# Fitting an antibody Fv to a Saccharibacteria NUDIX hydrolase

This site posed a mixed chemical problem: hydrophobic side chains lay among acidic and basic ones, so a binder had to cover greasy surface without stranding nearby charges. The target was a NUDIX hydrolase from unclassified Candidatus Saccharibacteria, possibly one domain of it. All structures and binding effects here were computed from a model's assessment of the interface, not measured.

Target sequence: MPFTKLSPEDIRRHKGTSFTGVTTVFWCYDDSCRLFLAKRSKNARDEHGRWDPGAGGLKHGQTLEDNVRRELEEEYGVEPLRLEFIGYRDVFRELDDGTPTHWLAMDFAAKIDPLKLRINESDIFDDFGWFSLDKLPSPLHSQIDPFLRLHGDKLKTIMLNV

Starting Fv: VH: EVHLVESGGALVKPGGSLKLSCAASGFTFSKSDMSWVRQTPDKRLEWVATIYAKKGSTYYPDSVKGQFTISRDNAKNTLYLQMSSLKSEDTAMYYCSILALFFPAYWGQGTSVTVSS VL: DVLMTQTPLSLPVSLGDQASISCKSSQSLKEFGPLVTLEWYLQKPGQSPKLLVYKTSNRVSGVPDRFSGSGSGTDFTLKISRVEAEDLGTYYCFQGNKFLFAFGGGTKLEIK

Predicted complex (target, then binder):
Amino acid sequence: MPFTKLSPEDIRRHKGTSFTGVTTVFWCYDDSCRLFLAKRSKNARDEHGRWDPGAGGLKHGQTLEDNVRRELEEEYGVEPLRLEFIGYRDVFRELDDGTPTHWLAMDFAAKIDPLKLRINESDIFDDFGWFSLDKLPSPLHSQIDPFLRLHGDKLKTIMLNV
Amino acid sequence: EVHLVESGGALVKPGGSLKLSCAASGFTFSKSDMSWVRQTPDKRLEWVATIYAKKGSTYYPDSVKGQFTISRDNAKNTLYLQMSSLKSEDTAMYYCSILALFFPAYWGQGTSVTVSS
Amino acid sequence: DVLMTQTPLSLPVSLGDQASISCKSSQSLKEFGPLVTLEWYLQKPGQSPKLLVYKTSNRVSGVPDRFSGSGSGTDFTLKISRVEAEDLGTYYCFQGNKFLFAFGGGTKLEIK
């Protein structure tokens, strides 16, 4: 029997469960060393009401940088002025039914012009803001504290443009 | 660097028509939401038209609805305002702007429209 | 329609004074959706308006920290802690949603 190709829906269902998923995470910052975060609405996939950076799964055939640029355009309508790789994280979580997941998160710092953000037609956010690292909003996405412990110093160095 | 240059302002008679242009550079014009804002002689700022990039939807205040038409040409990086049936209260400096979220973030220098007998 | 009322209309100061400008909307921002914000612009003589503050309190890059915006609901304030000559001009508040935009009537900051 010939092999049957998996549909795009089948591939999405298996990412992070049947095989390790790869996602890019983009930590957007401005000229004033403020980090852009958005508050997830009920229309977001999970972690409703929590403040979050942007992220999106790596598409087949795209480099990590291409994936970040595409996701920035899709989620925030913006092109980065500067894009810099920070590092990676292993993310082990569970679906609601208890199925274990594993994602490799590739963290990027993305300098943006806050006045070019275009989120006005999105329904997945209830609020947004720019925050200094010493005054982050509450509550945060569950993965932000692990990120800050591992990569926070490097993010701060990049944002200070030293 | 964002650069917006309005043109086409003139002295016109009441009942006349005029088409304003705004030449844009230094940003991705085709993806930008744009608006026209006017400043009347008494220095009040009044919104007159918005065009959103994604769906091309347009919006106007009741005061100019049916009288003004906003449009864009993405190939030429140019925003337009077609004005018809002009009245003396349409006398103003007309600015084009780029919207961030729902607010004008970048402004041109304006083009002057005078409607007078 | 949303009305944006600024007070005072004219604000004479001496250099070094504090200045405070009030902006009140006729309706709550939340009636226009969760992403509606309040902005402040400065127009110096002979220039187009320039954005100073967006989303109530965020200064545009390069705007001095003597400018501070605050407020919520229908009541918003722009404060200048020590007025300098370059701060003189007309200040406008603004709100918009997808369908409607409204400017305040302006406040002229000028030397006594």
């Amino acid at each position: 029997m010939p092999f049957t190709k998996l549909s795009p829906e089948d591939i999405r269902r298996h990412k992070g469960t049947s095989f390790t998923g790869v996602t890019t995470v983009f930590w957007c910052y401005d000229d004033s060393c403020r980090l852009f975060l958005a508050k997830r609405s009920k229309n977001a996939r999970d972690e409703h009401g929590r403040w979050d950076p942007g992220a999106g799964g790596l598409k087949h055939g795209q480099t990590l940088e291409d994936n970040v640029r595409r996701e920035l355009e899709e989620e925030y309508g913006v092109e980065p002025l500067r894009l810099e790789f920070i590092g990676y994280r292993d993310v082990f979580r569970e679906l609601d039914d208890g199925t274990p997941t594993h994602w490799l998160a590739m963290d990027f710092a993305a300098k943006i012009d806050p006045l070019k953000l275009r989120i006005n037609e999105s329904d997945i956010f209830d609020d947004f803001g720019w925050f200094s690292l010493d005054k982050l909003p509450s509550p945060l996405h569950s993965q932000i504290d692990p990120f800050l412990r591992l990569h926070g110093d490097k993010l701060k160095t990049i944002m200070l443009n030293v | 660097e964002v650069h917006l240059v309005e043109s086409g302002g003139a002295l016109v008679k009441p009942g006349g028509s005029l088409k304003l242009s705004c030449a844009a550079s230094g940003f991705t014009f085709s993806k930008s939401d744009m608006s026209w804002v006017r400043q009347t002689p008494d220095k009040r700022l009044e919104w007159v038209a918005t065009i959103y990039a994604k769906k091309g939807s347009t919006y106007y205040p009741d005061s100019v609805k049916g009288q003004f038409t906003i449009s864009r040409d993405n190939a030429k990086n140019t925003l337009y305002l077609q004005m018809s049936s002009l009245k003396s209260e349409d006398t103003a400096m007309y600015y084009c702007s780029i919207l961030a979220l729902f607010f004008p973030a970048y402004w041109g220098q304006g083009t002057s429209v005078t409607v007078s007998s | 329609d949303v009305l944006m009322t600024q007070t005072p209309l004219s604000l004479p100061v001496s250099l070094g004074d504090q200045a405070s400008i009030s902006c009140k909307s006729s309706q709550s921002l939340k009636e226009f959706g969760p992403l509606v914000t309040l902005e402040w612009y400065l127009q110096k003589p002979g220039q187009s308006p320039k954005l100073l503050v967006y989303k109530t309190s965020n200064r545009v890059s390069g705007v001095p920290d003597r400018f501070s915006g605050s407020g919520s609901g229908t009541d918003f304030t722009l404060k200048i802690s020590r007025v300098e000559a370059e701060d003189l001009g007309t200040y406008y508040c603004f709100q918009g949603n997808k369908f409607l935009f409204a400017f305040g009537g302006g406040t002229k900051l000028e030397i006594k």

Numbering runs sequentially along each chain, without an antibody scheme. Each variant was built on, and compared with, the best design so far.

## Heavy-chain p.Thr28Ala + p.Tyr106Gly

Heavy-chain Thr28 had no stable target contact, while Tyr106, in CDR-H3, hydrogen-bonded to target Asp113 and rested against Leu115. Predicted binding was greatly diminished by the pair.

No reliable complex emerged. Glycine offers neither ring nor hydroxyl, making the tyrosine's loss the likelier cause, although it was not tested alone.

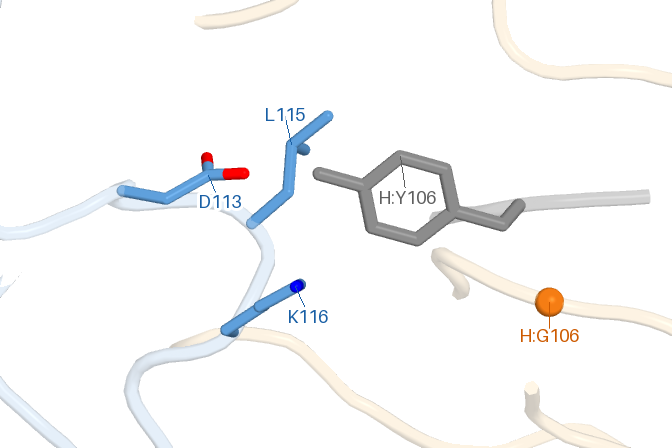
Heavy-chain p.Tyr106Gly near target Asp113, Leu115 and Lys116, with the old side chain gray, the new one orange and target residues blue. Dashes in these pictures mark polar contacts in a single prediction; the discussion ignores those that don't recur across predictions.

## Light-chain p.Asn58Ser + p.Val60Leu

In CDR-L2, Asn58 grazed target Arg34 and Trp130, and Val60 lay against Leu115. This variant was predicted to perform far worse than the best design so far.

The model could not place it confidently. A larger leucine may have crowded target Leu115, but the serine could also have contributed.

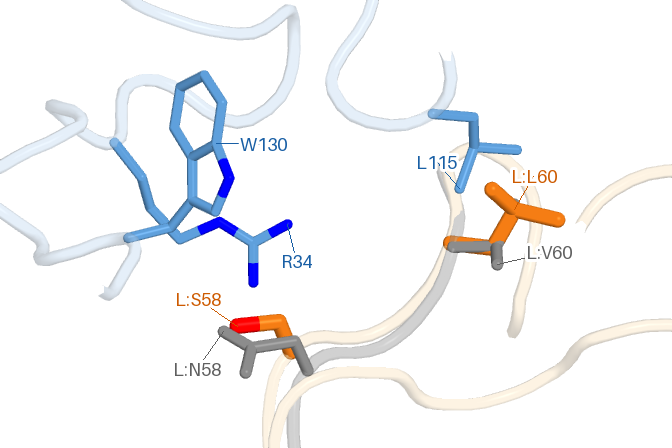
Light-chain p.Asn58Ser + p.Val60Leu with target Arg34, Leu115 and Trp130.

## Heavy-chain p.Tyr52Arg

Tyr52, in CDR-H2, only brushed target Asn120 and Glu121. Arginine here yielded a looser predicted binder.

It made no lasting contact, even with a glutamate nearby. The ring may have supported the neighboring loops, though the contacts offered little explanation.

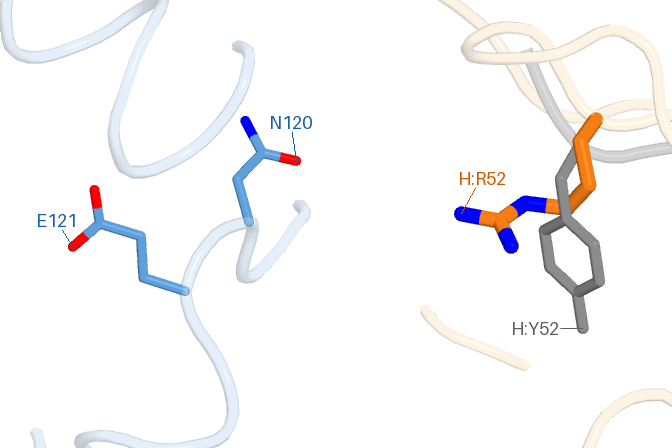
Heavy-chain p.Tyr52Arg near target Asn120 and Glu121.

## Heavy-chain p.Tyr52Thr + p.Leu101Glu

This variant replaced the same tyrosine along with CDR-H3 Leu101, which sat against target Ile119 and Phe128 and made a backbone hydrogen bond with Asn120. For predicted binding, the combination was severely detrimental.

No dependable pose was found. Burying a carboxylate against nonpolar side chains is costly and plausibly hurt, but so might losing the tyrosine.

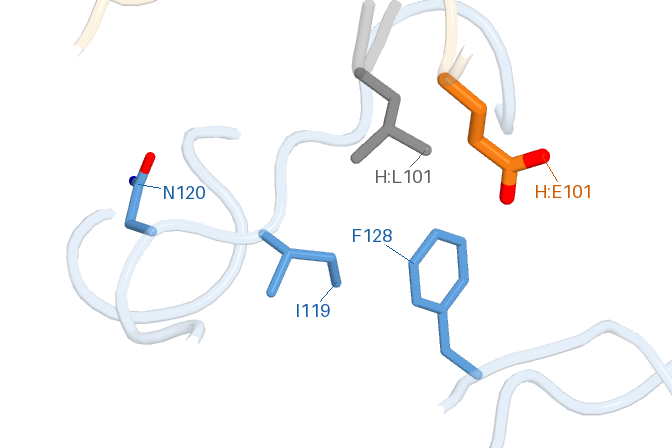
Heavy-chain p.Leu101Glu with target Ile119, Asn120 and Phe128.

## Heavy-chain p.Asp33Tyr

Asp33, in CDR-H1, hydrogen-bonded to target Asn120 but sat near the like charge of Glu121. The tyrosine-bearing binder was expected to stick less well than the best design so far.

The ring leaned on target Arg118, while the hydrogen bond disappeared, as did the salt bridge from heavy-chain Lys31 to target Glu73. Those losses apparently outweighed any relief from repulsion.

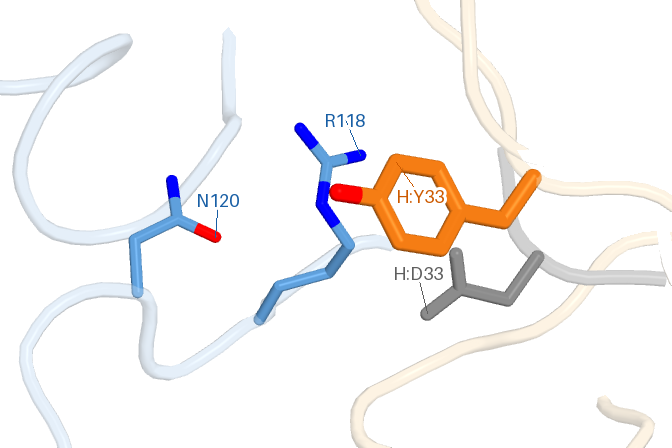
Heavy-chain p.Asp33Tyr beside target Arg118 and Asn120.

## Heavy-chain p.Ala53Glu + light-chain p.Tyr54Ser

Heavy-chain Ala53 had no regular target partner. Light-chain Tyr54, a framework residue, covered target Pro114, Leu115 and Trp130 and hydrogen-bonded to Arg34. The pair appeared highly detrimental to modelled binding.

The complex could not be predicted with confidence. Serine is too small to cover that patch, which probably mattered, though the added glutamate could not be excluded.

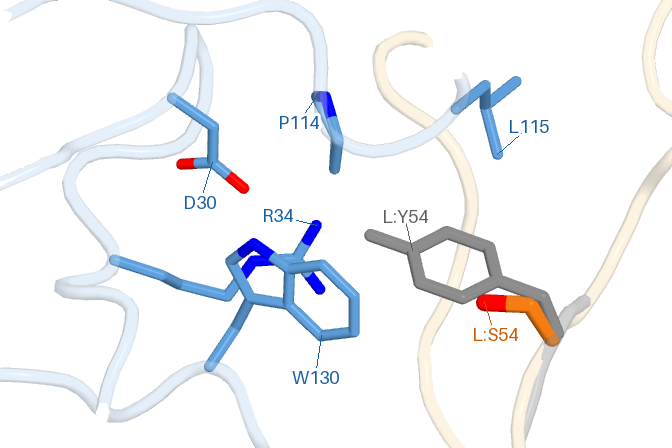
Light-chain p.Tyr54Ser, laid onto the earlier design's pose, with target Asp30, Arg34, Pro114, Leu115 and Trp130.

## Heavy-chain p.Gly26Pro + p.Phe102Tyr

Gly26 made no consistent contact, and Phe102, in CDR-H3, pressed against target Asn120. Predicted binding was essentially unaffected, and the pair was not kept.

Pro26 stayed clear of the target, Tyr102 skimmed target Ile119 and Glu121, and light-chain Asn58 settled against target Trp130. These small changes may have balanced out.

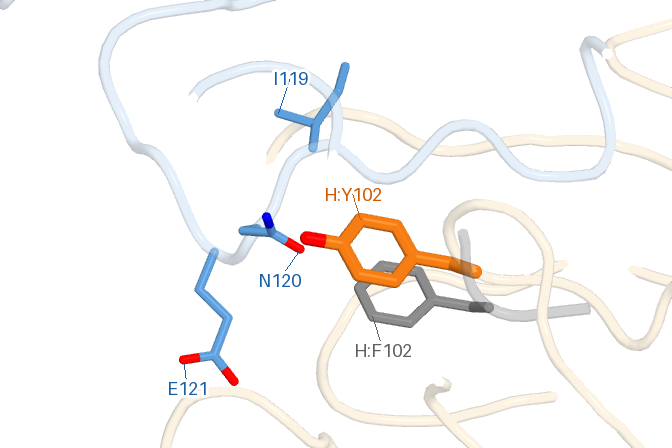
Heavy-chain p.Phe102Tyr near target Ile119, Asn120 and Glu121.

## Heavy-chain p.Leu101Arg

Here the leucine facing target Ile119 and Phe128 was replaced alone. The variant was computed to perform much worse than the best design so far.

It gave no trustworthy pose. Together with the glutamate variant, this suggested that the nonpolar patch accommodated neither sign of charge.

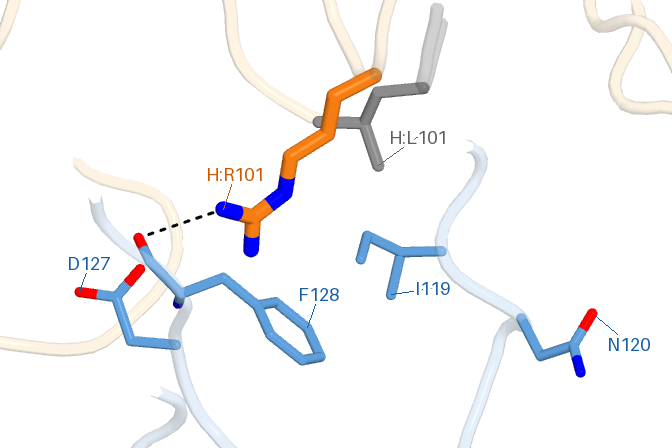
Heavy-chain p.Leu101Arg with target Ile119, Asn120, Asp127 and Phe128.

## Heavy-chain p.Lys31Tyr + light-chain p.Tyr54Trp

Heavy-chain Lys31, in CDR-H1, formed a salt bridge with target Glu73 and a backbone hydrogen bond with Arg118. Light-chain Tyr54 bonded to target Arg34 and covered Pro114, Leu115 and Trp130. Together, the substitutions yielded a weaker predicted binder.

Tyr31 kept the backbone bond and touched target Glu73, Gly77 and Glu79, but could not form a salt bridge. Trp54 kept the packing but lost the Arg34 bond. Either polar loss could have been responsible.

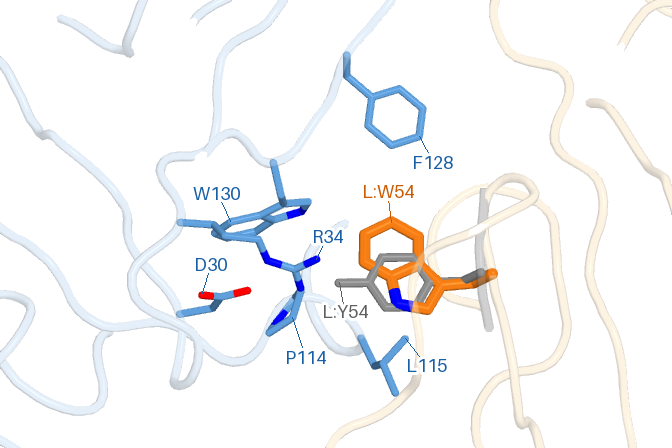
Light-chain p.Tyr54Trp with target Arg34, Pro114, Leu115, Phe128 and Trp130.

## Heavy-chain p.Leu101Asp + light-chain p.Thr37Ser

Heavy-chain Leu101 contacted target Ile119, Asn120 and Phe128, and light-chain Thr37, in CDR-L1, also touched Phe128. For computed binding, this pair was strongly detrimental.

No convincing arrangement was obtained. Charge at position 101 was again the likely culprit, although losing the threonine's methyl group may have added to the damage.

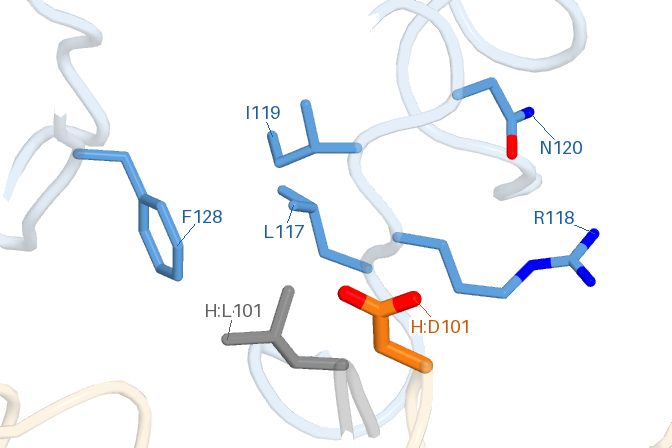
Heavy-chain p.Leu101Asp with target Leu117, Arg118, Ile119, Asn120 and Phe128.

## Light-chain p.Ser57Asp

Ser57, in CDR-L2, had no persistent target contact. The binder bearing aspartate was predicted to stick better than the best design so far, and took its place.

Asp57 had no steady partner either, so contacts did not explain the gain. A longer-range attraction to target Arg34 was one possibility.

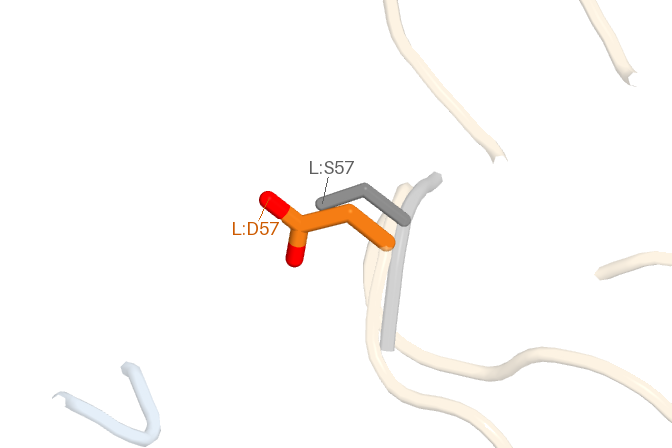
Light-chain p.Ser57Asp, with no target residue close enough to be drawn.

## Light-chain p.Lys30Tyr

Lys30, in CDR-L1, made only glancing contact with target Asp126. Tyrosine appeared very detrimental to predicted binding.

The ring just reached target Asp127. Heavy-chain Lys55 gained contact with target Glu121, and light-chain Asp57 formed a salt bridge with target Arg34, but light-chain Tyr54 lost its hydrogen bond to that arginine. This shift, or removing a positive charge near two aspartates, may have caused the drop.

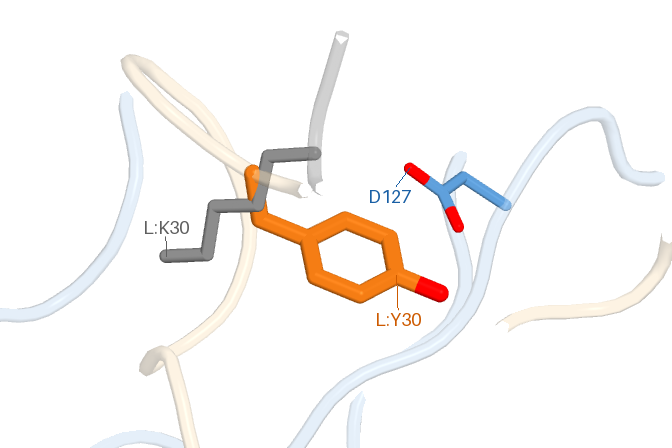
Light-chain p.Lys30Tyr near target Asp127, with the old binder laid onto the new pose.

## Heavy-chain p.Leu99Ile + light-chain p.Leu38Glu

Neither heavy-chain Leu99, in CDR-H3, nor light-chain Leu38, in CDR-L1, consistently touched the target. Modelled binding was enhanced, and both substitutions were carried forward.

The new residues made no stable contacts either. An indirect effect on loop shape was plausible, but neither substitution could be credited alone.

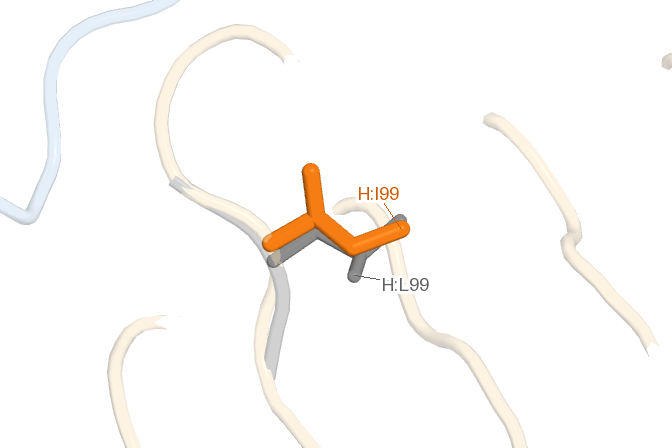
Heavy-chain p.Leu99Ile, with no target residue near enough to show.

## Light-chain p.Asn58Pro

By now, Asn58 hydrogen-bonded to target Arg34 and lay against both it and Trp130. The proline variant was predicted to perform on par with the best design so far, and was not adopted.

Pro58 retained only the Trp130 contact. New hydrogen bonds, a backbone one from light-chain Arg59 to target Arg34 and another from light-chain Ser61 to target Asp31, may have compensated.

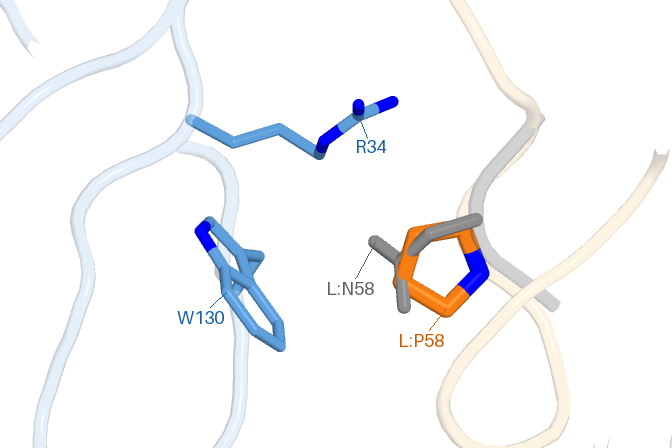
Light-chain p.Asn58Pro beside target Arg34 and Trp130.

## Heavy-chain p.Leu101Ala + light-chain p.Thr56Gly

Heavy-chain Leu101 now touched target Leu117, Arg118, Ile119, Phe128 and Trp130, with a backbone-to-backbone hydrogen bond to Leu117. Light-chain Thr56, in CDR-L2, had no steady contact. The pair yielded a tighter predicted binder and was kept.

Ala101 preserved the backbone bond and the Ile119 and Phe128 contacts, while heavy-chain Phe102 gained packing against target Ile119. Gly56 remained out of contact. A small nonpolar side chain may have let CDR-H3 settle better, though the glycine could equally have helped.

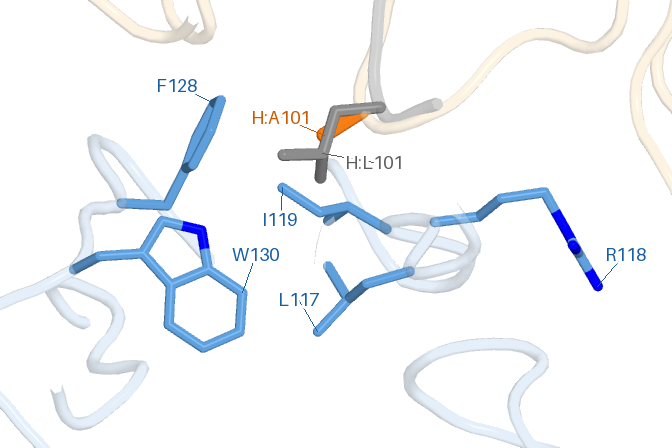
Heavy-chain p.Leu101Ala with target Leu117, Arg118, Ile119, Phe128 and Trp130.

## The resulting design

That variant was the best overall, combining heavy-chain p.Leu99Ile + p.Leu101Ala with light-chain p.Leu38Glu + p.Thr56Gly + p.Ser57Asp. It was predicted to bind far better than the start, with a confidently modelled interface.

Final Fv: VH: EVHLVESGGALVKPGGSLKLSCAASGFTFSKSDMSWVRQTPDKRLEWVATIYAKKGSTYYPDSVKGQFTISRDNAKNTLYLQMSSLKSEDTAMYYCSIIAAFFPAYWGQGTSVTVSS VL: DVLMTQTPLSLPVSLGDQASISCKSSQSLKEFGPLVTEEWYLQKPGQSPKLLVYKGDNRVSGVPDRFSGSGSGTDFTLKISRVEAEDLGTYYCFQGNKFLFAFGGGTKLEIK

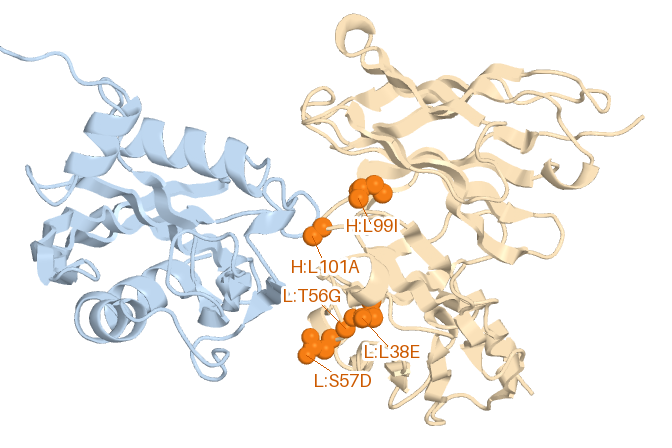
The whole final complex, with the target pale blue, the binder pale orange and side chains that differ from the start as orange spheres.

## What this target wants from a binder

The predictions favored nonpolar cover for two patches. Target Leu115 was surrounded by heavy-chain Ala100, Phe103, Ala105 and Tyr106 and light-chain Leu51 and Tyr54. Both tyrosines combined packing with a hydrogen bond, to target Asp113 and Arg34 respectively. Target Ile119 and Phe128 met light-chain Leu35 and heavy-chain position 101, where leucine or alanine fitted and the backbone ultimately paired with target Leu117.

Around these patches, the models favored complementary charges. Heavy-chain Lys31, Asp33 and Lys54 ended up paired with target Glu73, Arg118 and Glu121, respectively, and light-chain Lys55 with target Asp127. Keeping light-chain Lys30 near target Asp126 was also favored, and positions just outside direct contact were worth exploring.

The predictions argued against charge at heavy-chain 101, replacing heavy-chain Tyr52, shrinking the two packing tyrosines, or trading charged rim residues for aromatic bulk, although several of these warnings rested on paired substitutions.